# Tuning a minibinder against a Paracoccaceae protein

The starting design is an 80-residue minibinder aimed at a Paracoccaceae protein annotated as RNA signal recognition particle, possibly just one domain of it.

Target: MGYIQGFLIAVPKAKKQAYIDSARASAPIFKEYGALRVVETWSETLPDGKITDFKRAVQATGDEAVVFAWIEWPDQETCAAASDRMQTDPRWSAMPEMPFDAQRMVWGGFAPIFDTADTGWPGAGFASSS

Starting binder: MKLIGKKKIDKKNLKGNVKDAVQFIFEYKDNIIYLTVIIDKNGKKYLLLILFKQEKIYFFEIESAEEAAKKFIEVLKELD

Structure prediction before any mutation:
């Protein structure tokens, strides 16, 4: 069932293209590290919650969107090794500057506990082309 | 081909054994390309090319600016 590294990021709406560019530059390196899939999503509809919601989770302002993103890894060990490689890989020195406030980013690792791809649902996931 | 940007990479953003890096930003046939020359703490030099539209990265050890230019031209042929 793999391992999920998830992210919520408040990104200025004016910097959407810069964010996409950064993600495109990074994806080949994550694939080299063993990532199975990288998905970046840009908020369209984020309801206000009574107690909390996606915007509050990252303190997004009115001028910001929320990115809900994840990297699918084969296992936790591969994800951890990738994190270690990022600290020393010189290619990260040349990546586009992060177009967002990294202090408000939240992230973590998640072990899947149920996945309909394991149960025979047709058309697993959102990928429609390659 | 147009040079649309040049910057020295801020020391706080350097990773691992990198001592310095200078980045050039080019536009070529509707592609944005980052060309970065990296020198490590042992004096070794590298060329890093990021082709955003193609989602490709090339990383070469180089000895001179001439070698870097030749590698860049070879990679650009993939966009022709």

The binder lays its strands and loops across two stretches of the target, a helix spanning Asp21 to Ile29 and a segment from Met86 to Glu97. Binder residues Ile50, Phe52 and Ile57 meet the helix, while Lys15, Val18, Leu48 and Phe59 rest on the other segment.

All structures and binding outcomes here are computed, with no experiment behind them. Each variant is built on, and compared with, the best design so far: the incumbent.

## 1. K15P + E55A

Will the target be bound less tightly after K15P + E55A? Yes, less tightly, the prediction says. The binder's Lys15 lies against target Trp92 and hydrogen-bonds through its backbone to Ser93, while its Glu55 grazes Arg24 and Pro28. The variant has no reliable pose. Proline restricts the backbone and lacks an amide hydrogen, which could disrupt the loop, but either mutation may be responsible.

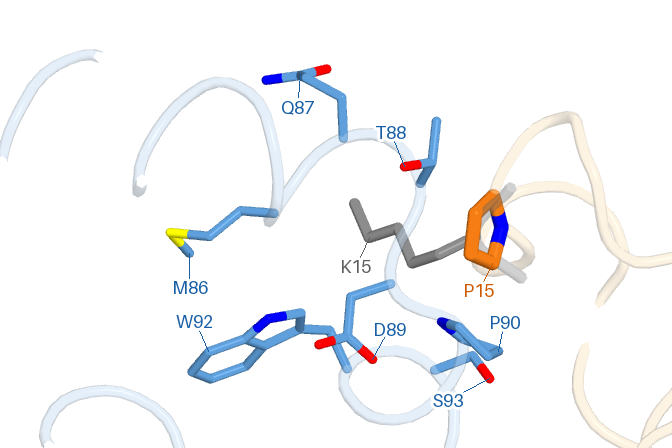
K15P near target Trp92 and Ser93, with the old side chain gray, the new one orange and target residues blue. Only one of the repeated predictions is pictured each time, with dashes for its possible hydrogen bonds; the text goes by what most predictions agree on, which may be fewer bonds.

## 2. K15F + I57L

Does K15F + I57L hurt binding? No, it is predicted to help. Phe15 keeps the loop's contacts with target Trp92 and Ser93, and an aromatic ring is a plausible partner for tryptophan. On the binder's fifth strand, Leu57 retains target Ile29 and adds Pro28. The credit cannot be divided, and both mutations enter the incumbent.

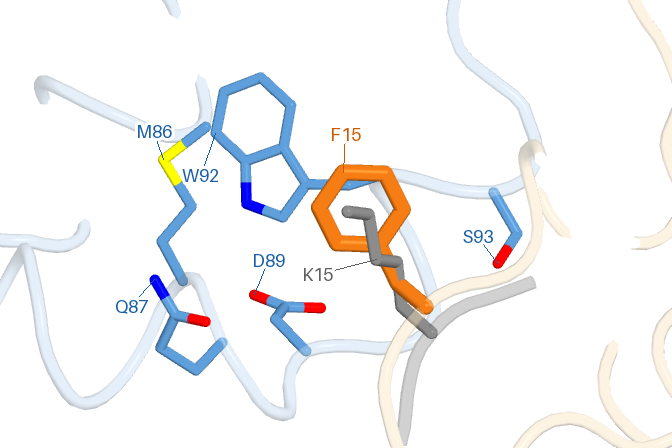
K15F beside target Met86, Trp92 and Ser93.

## 3. L57A

Would L57A hurt the binder's grip? Yes, it is expected to weaken it greatly. Leu57 covers target Pro28 and Ile29, and with alanine there the binder finds no dependable placement. A methyl group is probably too short to reach this hydrophobic patch.

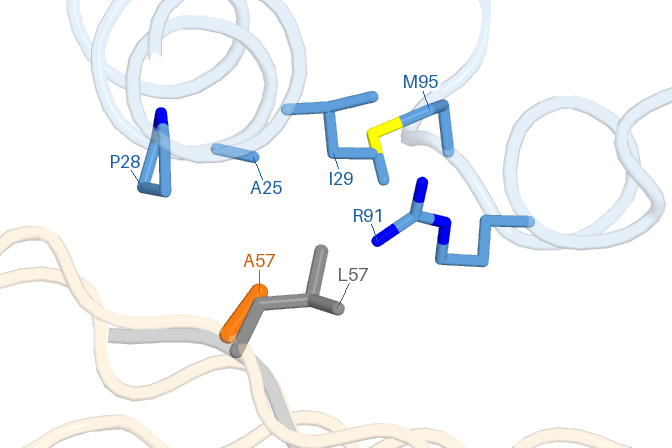
L57A opposite target Pro28 and Ile29.

## 4. G16L + Y34F

Is predicted binding stronger or weaker with G16L + Y34F? Weaker. The binder's Gly16 makes a backbone hydrogen bond with target Gln87, which Leu16 only brushes. On the third strand, Tyr34 rests on target Pro96, but Phe34 has no consistent partner. Binder Phe52 also trades target Ala25 for Arg24, and Leu48 loses Ala94. The loop may need glycine's flexibility, though neither mutation is tested alone.

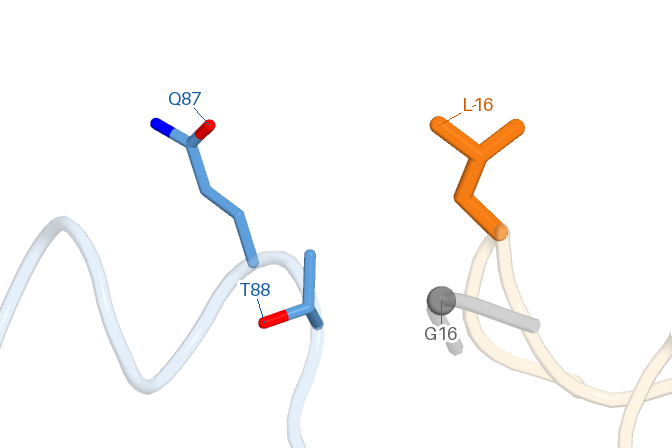
G16L next to target Gln87 and Thr88.

## 5. L48W

Will the target be bound less tightly after L48W? Yes, according to the model. Leu48, on the binder's fourth strand, touches target Arg91 and Ala94. Tryptophan adds Ile29 and Met95, but the pose shifts. Binder Lys7 gains a salt bridge to Glu97, while Ile50 loses Met95 and Glu55 loses Arg24. The bulky ring seems to make its contacts at its neighbors' expense.

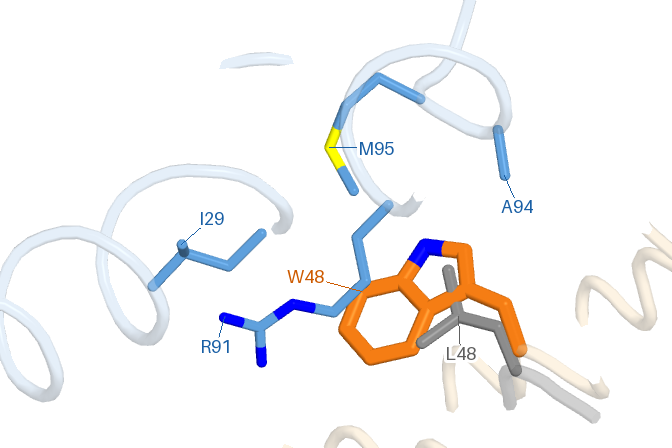
L48W among target Ile29, Arg91, Ala94 and Met95.

## 6. I50Y

Does I50Y hurt binding? Yes, the computed loss is large. The binder's Ile50 bridges the target's two stretches by touching Ala25 and Met95. Tyrosine leaves no credible pose, perhaps because its long, polar-tipped ring cannot fit between them.

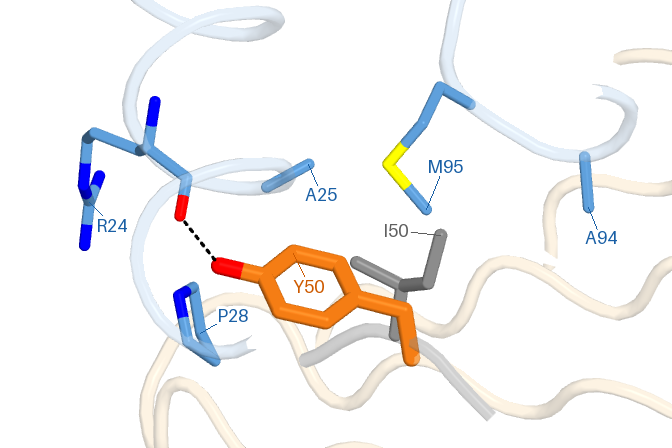
I50Y near target Ala25 and Met95.

## 7. I9L

Would I9L loosen the binder's grip? Yes, sharply, in the prediction. Ile9 sits in a binder loop and only skims target Ser93, yet with leucine the complex has no well-defined arrangement. The contacts don't explain so large an effect.

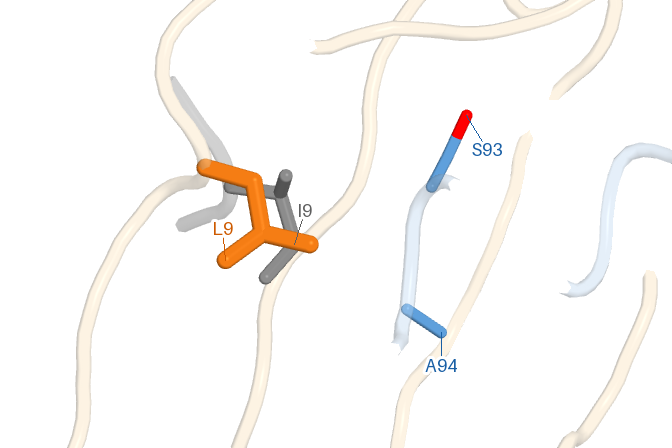
I9L near target Ser93 and Ala94.

## 8. I38M

Stronger or weaker: which describes modelled binding with I38M? Stronger. From the binder's third strand, Ile38 hardly reaches target Pro90. Methionine, longer and more flexible, settles against that ring, and binder Leu57 picks up target Met95. The extra reach likely improves the hydrophobic fit, and Met38 is carried forward.

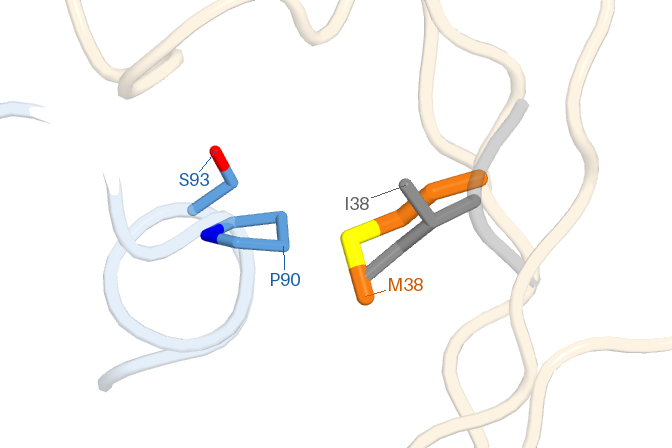
I38M facing target Pro90 and Ser93.

## 9. L48S

Will the target be held less tightly after L48S? No, about equally tightly, by prediction. Serine gives up leucine's packing on target Arg91 and barely meets Ala94. Neighbors may compensate: binder Met38 gains Ser93 and Ala94, while Leu57 exchanges Pro28 and Met95 for Arg91. The incumbent keeps Leu48.

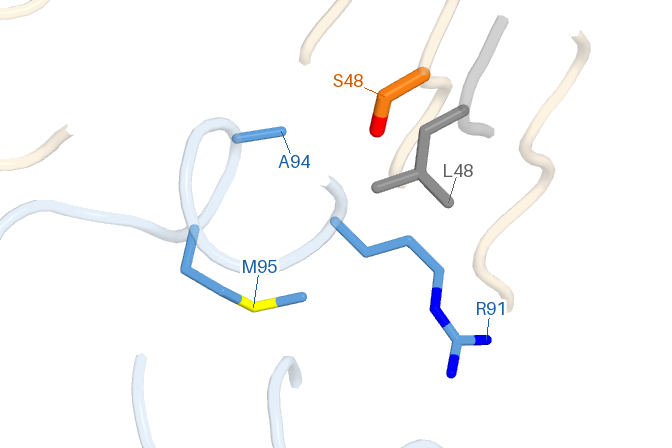
L48S beside target Arg91 and Ala94.

## 10. Y34K + L57P

Does Y34K + L57P hurt binding? Yes, it is predicted to hurt badly. In the incumbent, Tyr34 lightly touches target Ala94 and Pro96, and Leu57 covers Pro28, Ile29 and Met95. No convincing pose survives. Proline suits strands poorly and removes a side chain that has already mattered, although the lysine may contribute too.

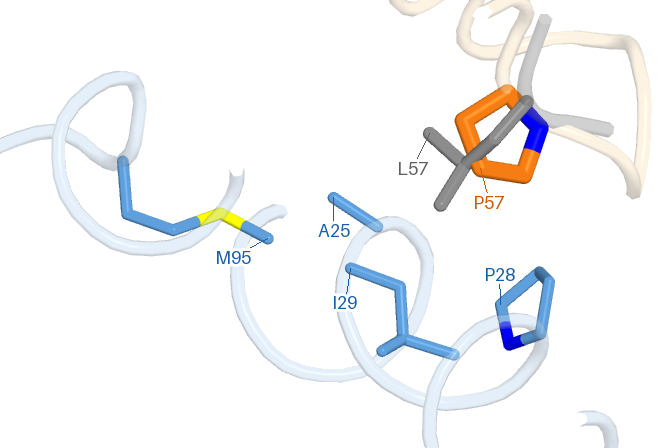
L57P opposite target Pro28, Ile29 and Met95.

## 11. F52A + L57T

Would F52A + L57T weaken the grip? Yes, the model expects a steep drop. The binder's loop residue Phe52 lies on target Asp21, Ala25 and Pro96, with Leu57 farther along the same target helix. Shrinking both leaves the placement unresolved, plausibly because too much nonpolar surface disappears. Their separate effects are unknown.

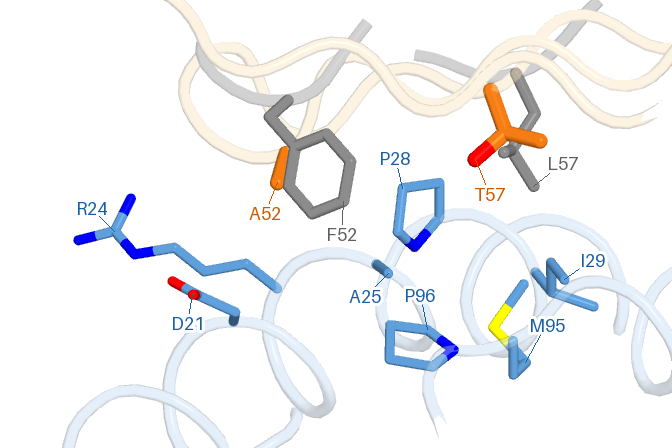
F52A + L57T along target Asp21, Ala25, Pro28, Ile29 and Pro96.

## 12. L48V

Is L48V predicted to bind more strongly or more weakly? More strongly. Valine keeps leucine's contacts with target Arg91 and Ala94. Around it, binder Met38 gains Ser93, Ile50 gains Ala94, and Leu57 swaps Met95 for Arg91. Valine favors strands, and it may leave its neighbors room, unlike tryptophan, while keeping packing that serine gives up. Val48 joins the incumbent.

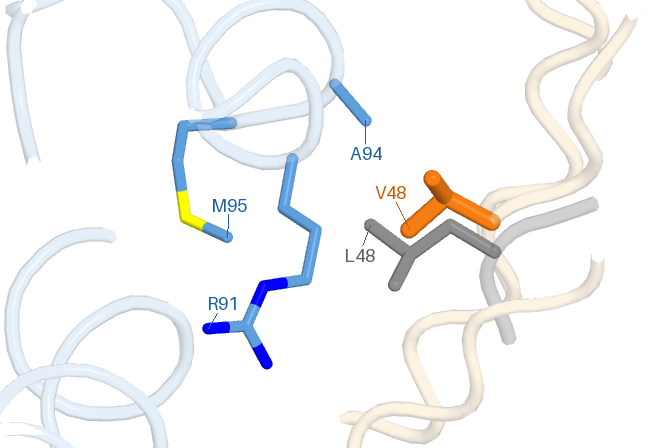
L48V against target Arg91 and Ala94.

## 13. L14A + V18W

Will the target be bound less tightly after L14A + V18W? Yes, far less tightly, in the model. In the binder's loop, Ala14 loses leucine's faint touch on target Ser93. Trp18 keeps valine's contacts with Pro90 and Ser93 and adds a hydrogen bond to the latter. Binder Asp10 also no longer sits close to the like-charged target Glu97. These mostly favorable-looking changes don't account for the decline.

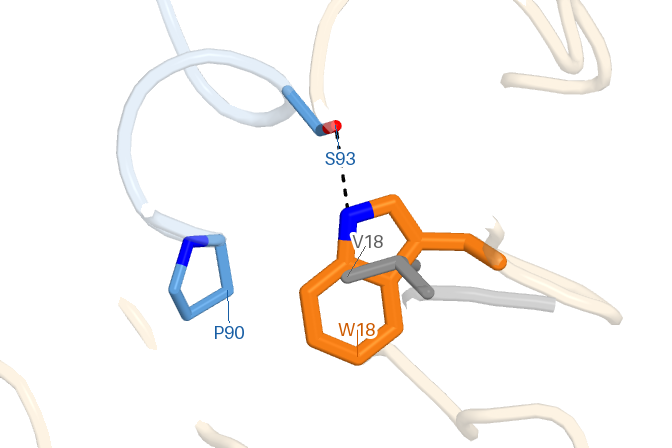
V18W over target Pro90 and Ser93.

## 14. N13K

Does N13K hurt binding? No, predicted binding is essentially unchanged. The binder's loop residue Asn13 grazes target Trp92, Ser93 and Glu97. Lysine leans on Glu97 and forms a salt bridge, and binder Asp10's close approach to that glutamate disappears. Exposed charge pairs often gain little over contact with water, which may apply here. Asn13 stays.

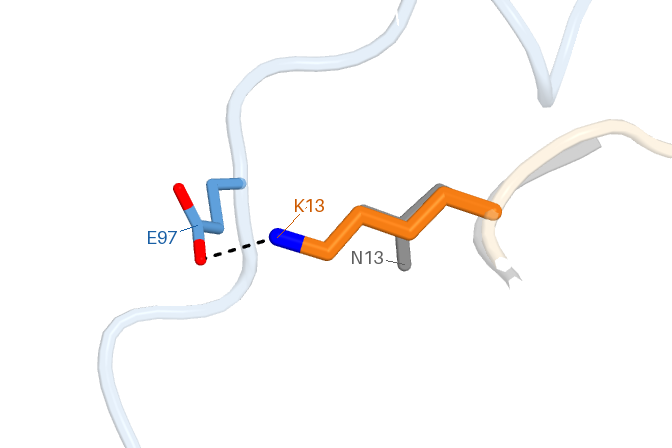
N13K beside target Glu97.

## 15. F52I

Would F52I hurt the binder's grip? No, it is expected to improve it greatly. Isoleucine keeps target Asp21 and Ala25, releases Pro96 and adds Arg24, so it packs entirely on the helix. Binder Lys7 gains a salt bridge to Glu97, Asp10 no longer crowds that residue, and Gln23 hydrogen-bonds to Met95's backbone. Binder Met38 loses Ser93 and Ile50 loses Ala94. A more compact hydrophobic side chain may let the whole binder seat better. Ile52 is kept.

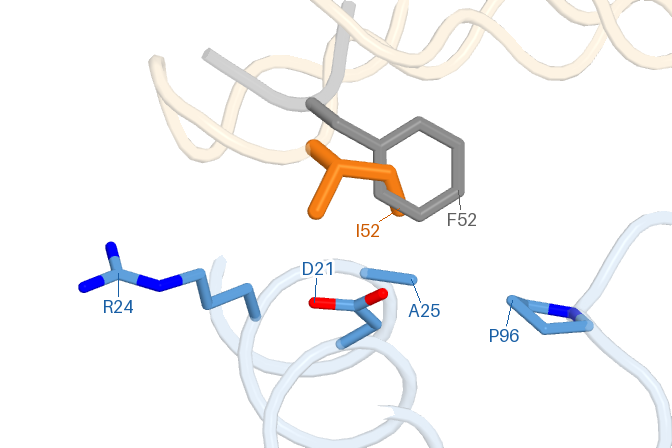
F52I with target Asp21, Arg24, Ala25 and Pro96.

## 16. F15W

Stronger or weaker: which fits predicted binding with F15W? Neither; it is about equal. The binder's Phe15 already touches target Met86 and Trp92, with a backbone hydrogen bond to Ser93. Tryptophan preserves these and adds Gln87, while binder Met38 gains Ser93 and Ala94. The smaller ring apparently suffices, and Phe15 remains.

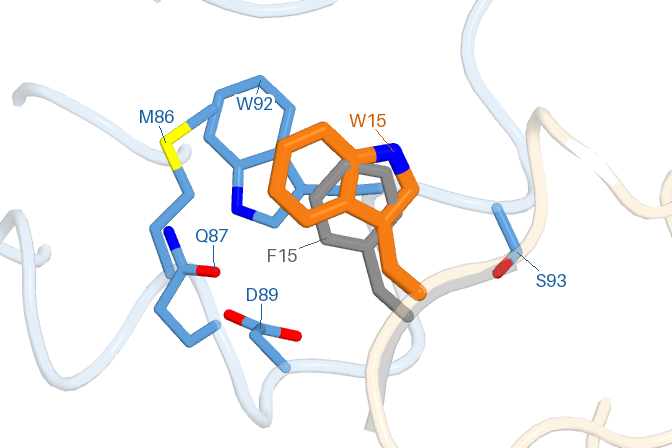
F15W near target Met86, Gln87, Trp92 and Ser93.

## What this target wants

The best design combines K15F + I38M + L48V + F52I + I57L. Its modelled interface is confident, and its predicted binding is far better than the starting design's.

Final binder: MKLIGKKKIDKKNLFGNVKDAVQFIFEYKDNIIYLTVMIDKNGKKYLVLILIKQEKLYFFEIESAEEAAKKFIEVLKELD

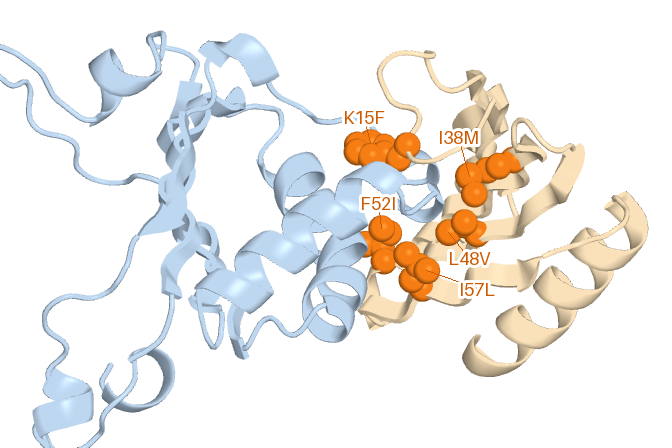
The final complex, with the target pale blue, the binder pale orange and side chains that differ from the start shown as orange spheres.

Along the target helix, the predictions favor branched hydrophobic side chains: binder Ile50 on Ala25, Ile52 on Asp21, Arg24 and Ala25, and Leu57 on Pro28 and Ile29. On the other segment, they favor a compact Val48 against Ala94 and a long, flexible Met38 on Pro90, which binder Val18 and Phe59 also touch. Either phenylalanine or tryptophan works at binder position 15, beside target Met86 and Trp92.

Polar contacts complete the modelled interface. The backbones of binder Phe15 and Gly16 bond to Ser93 and Gln87, and binder Gln23 bonds to the backbone of Ala94 and Met95. Binder Lys7 and Glu55 form salt bridges with Glu97 and Arg24.

In the binder, the predictions argue against tryptophan at 48, tyrosine at 50, alanine at 57 and even leucine at 9. Proline at 15 or 57 and leucine at 16 are suspect, though tried only alongside other mutations. Extra contacts alone do not ensure better predicted binding: this surface seems to favor side chains that fit while leaving their neighbors room.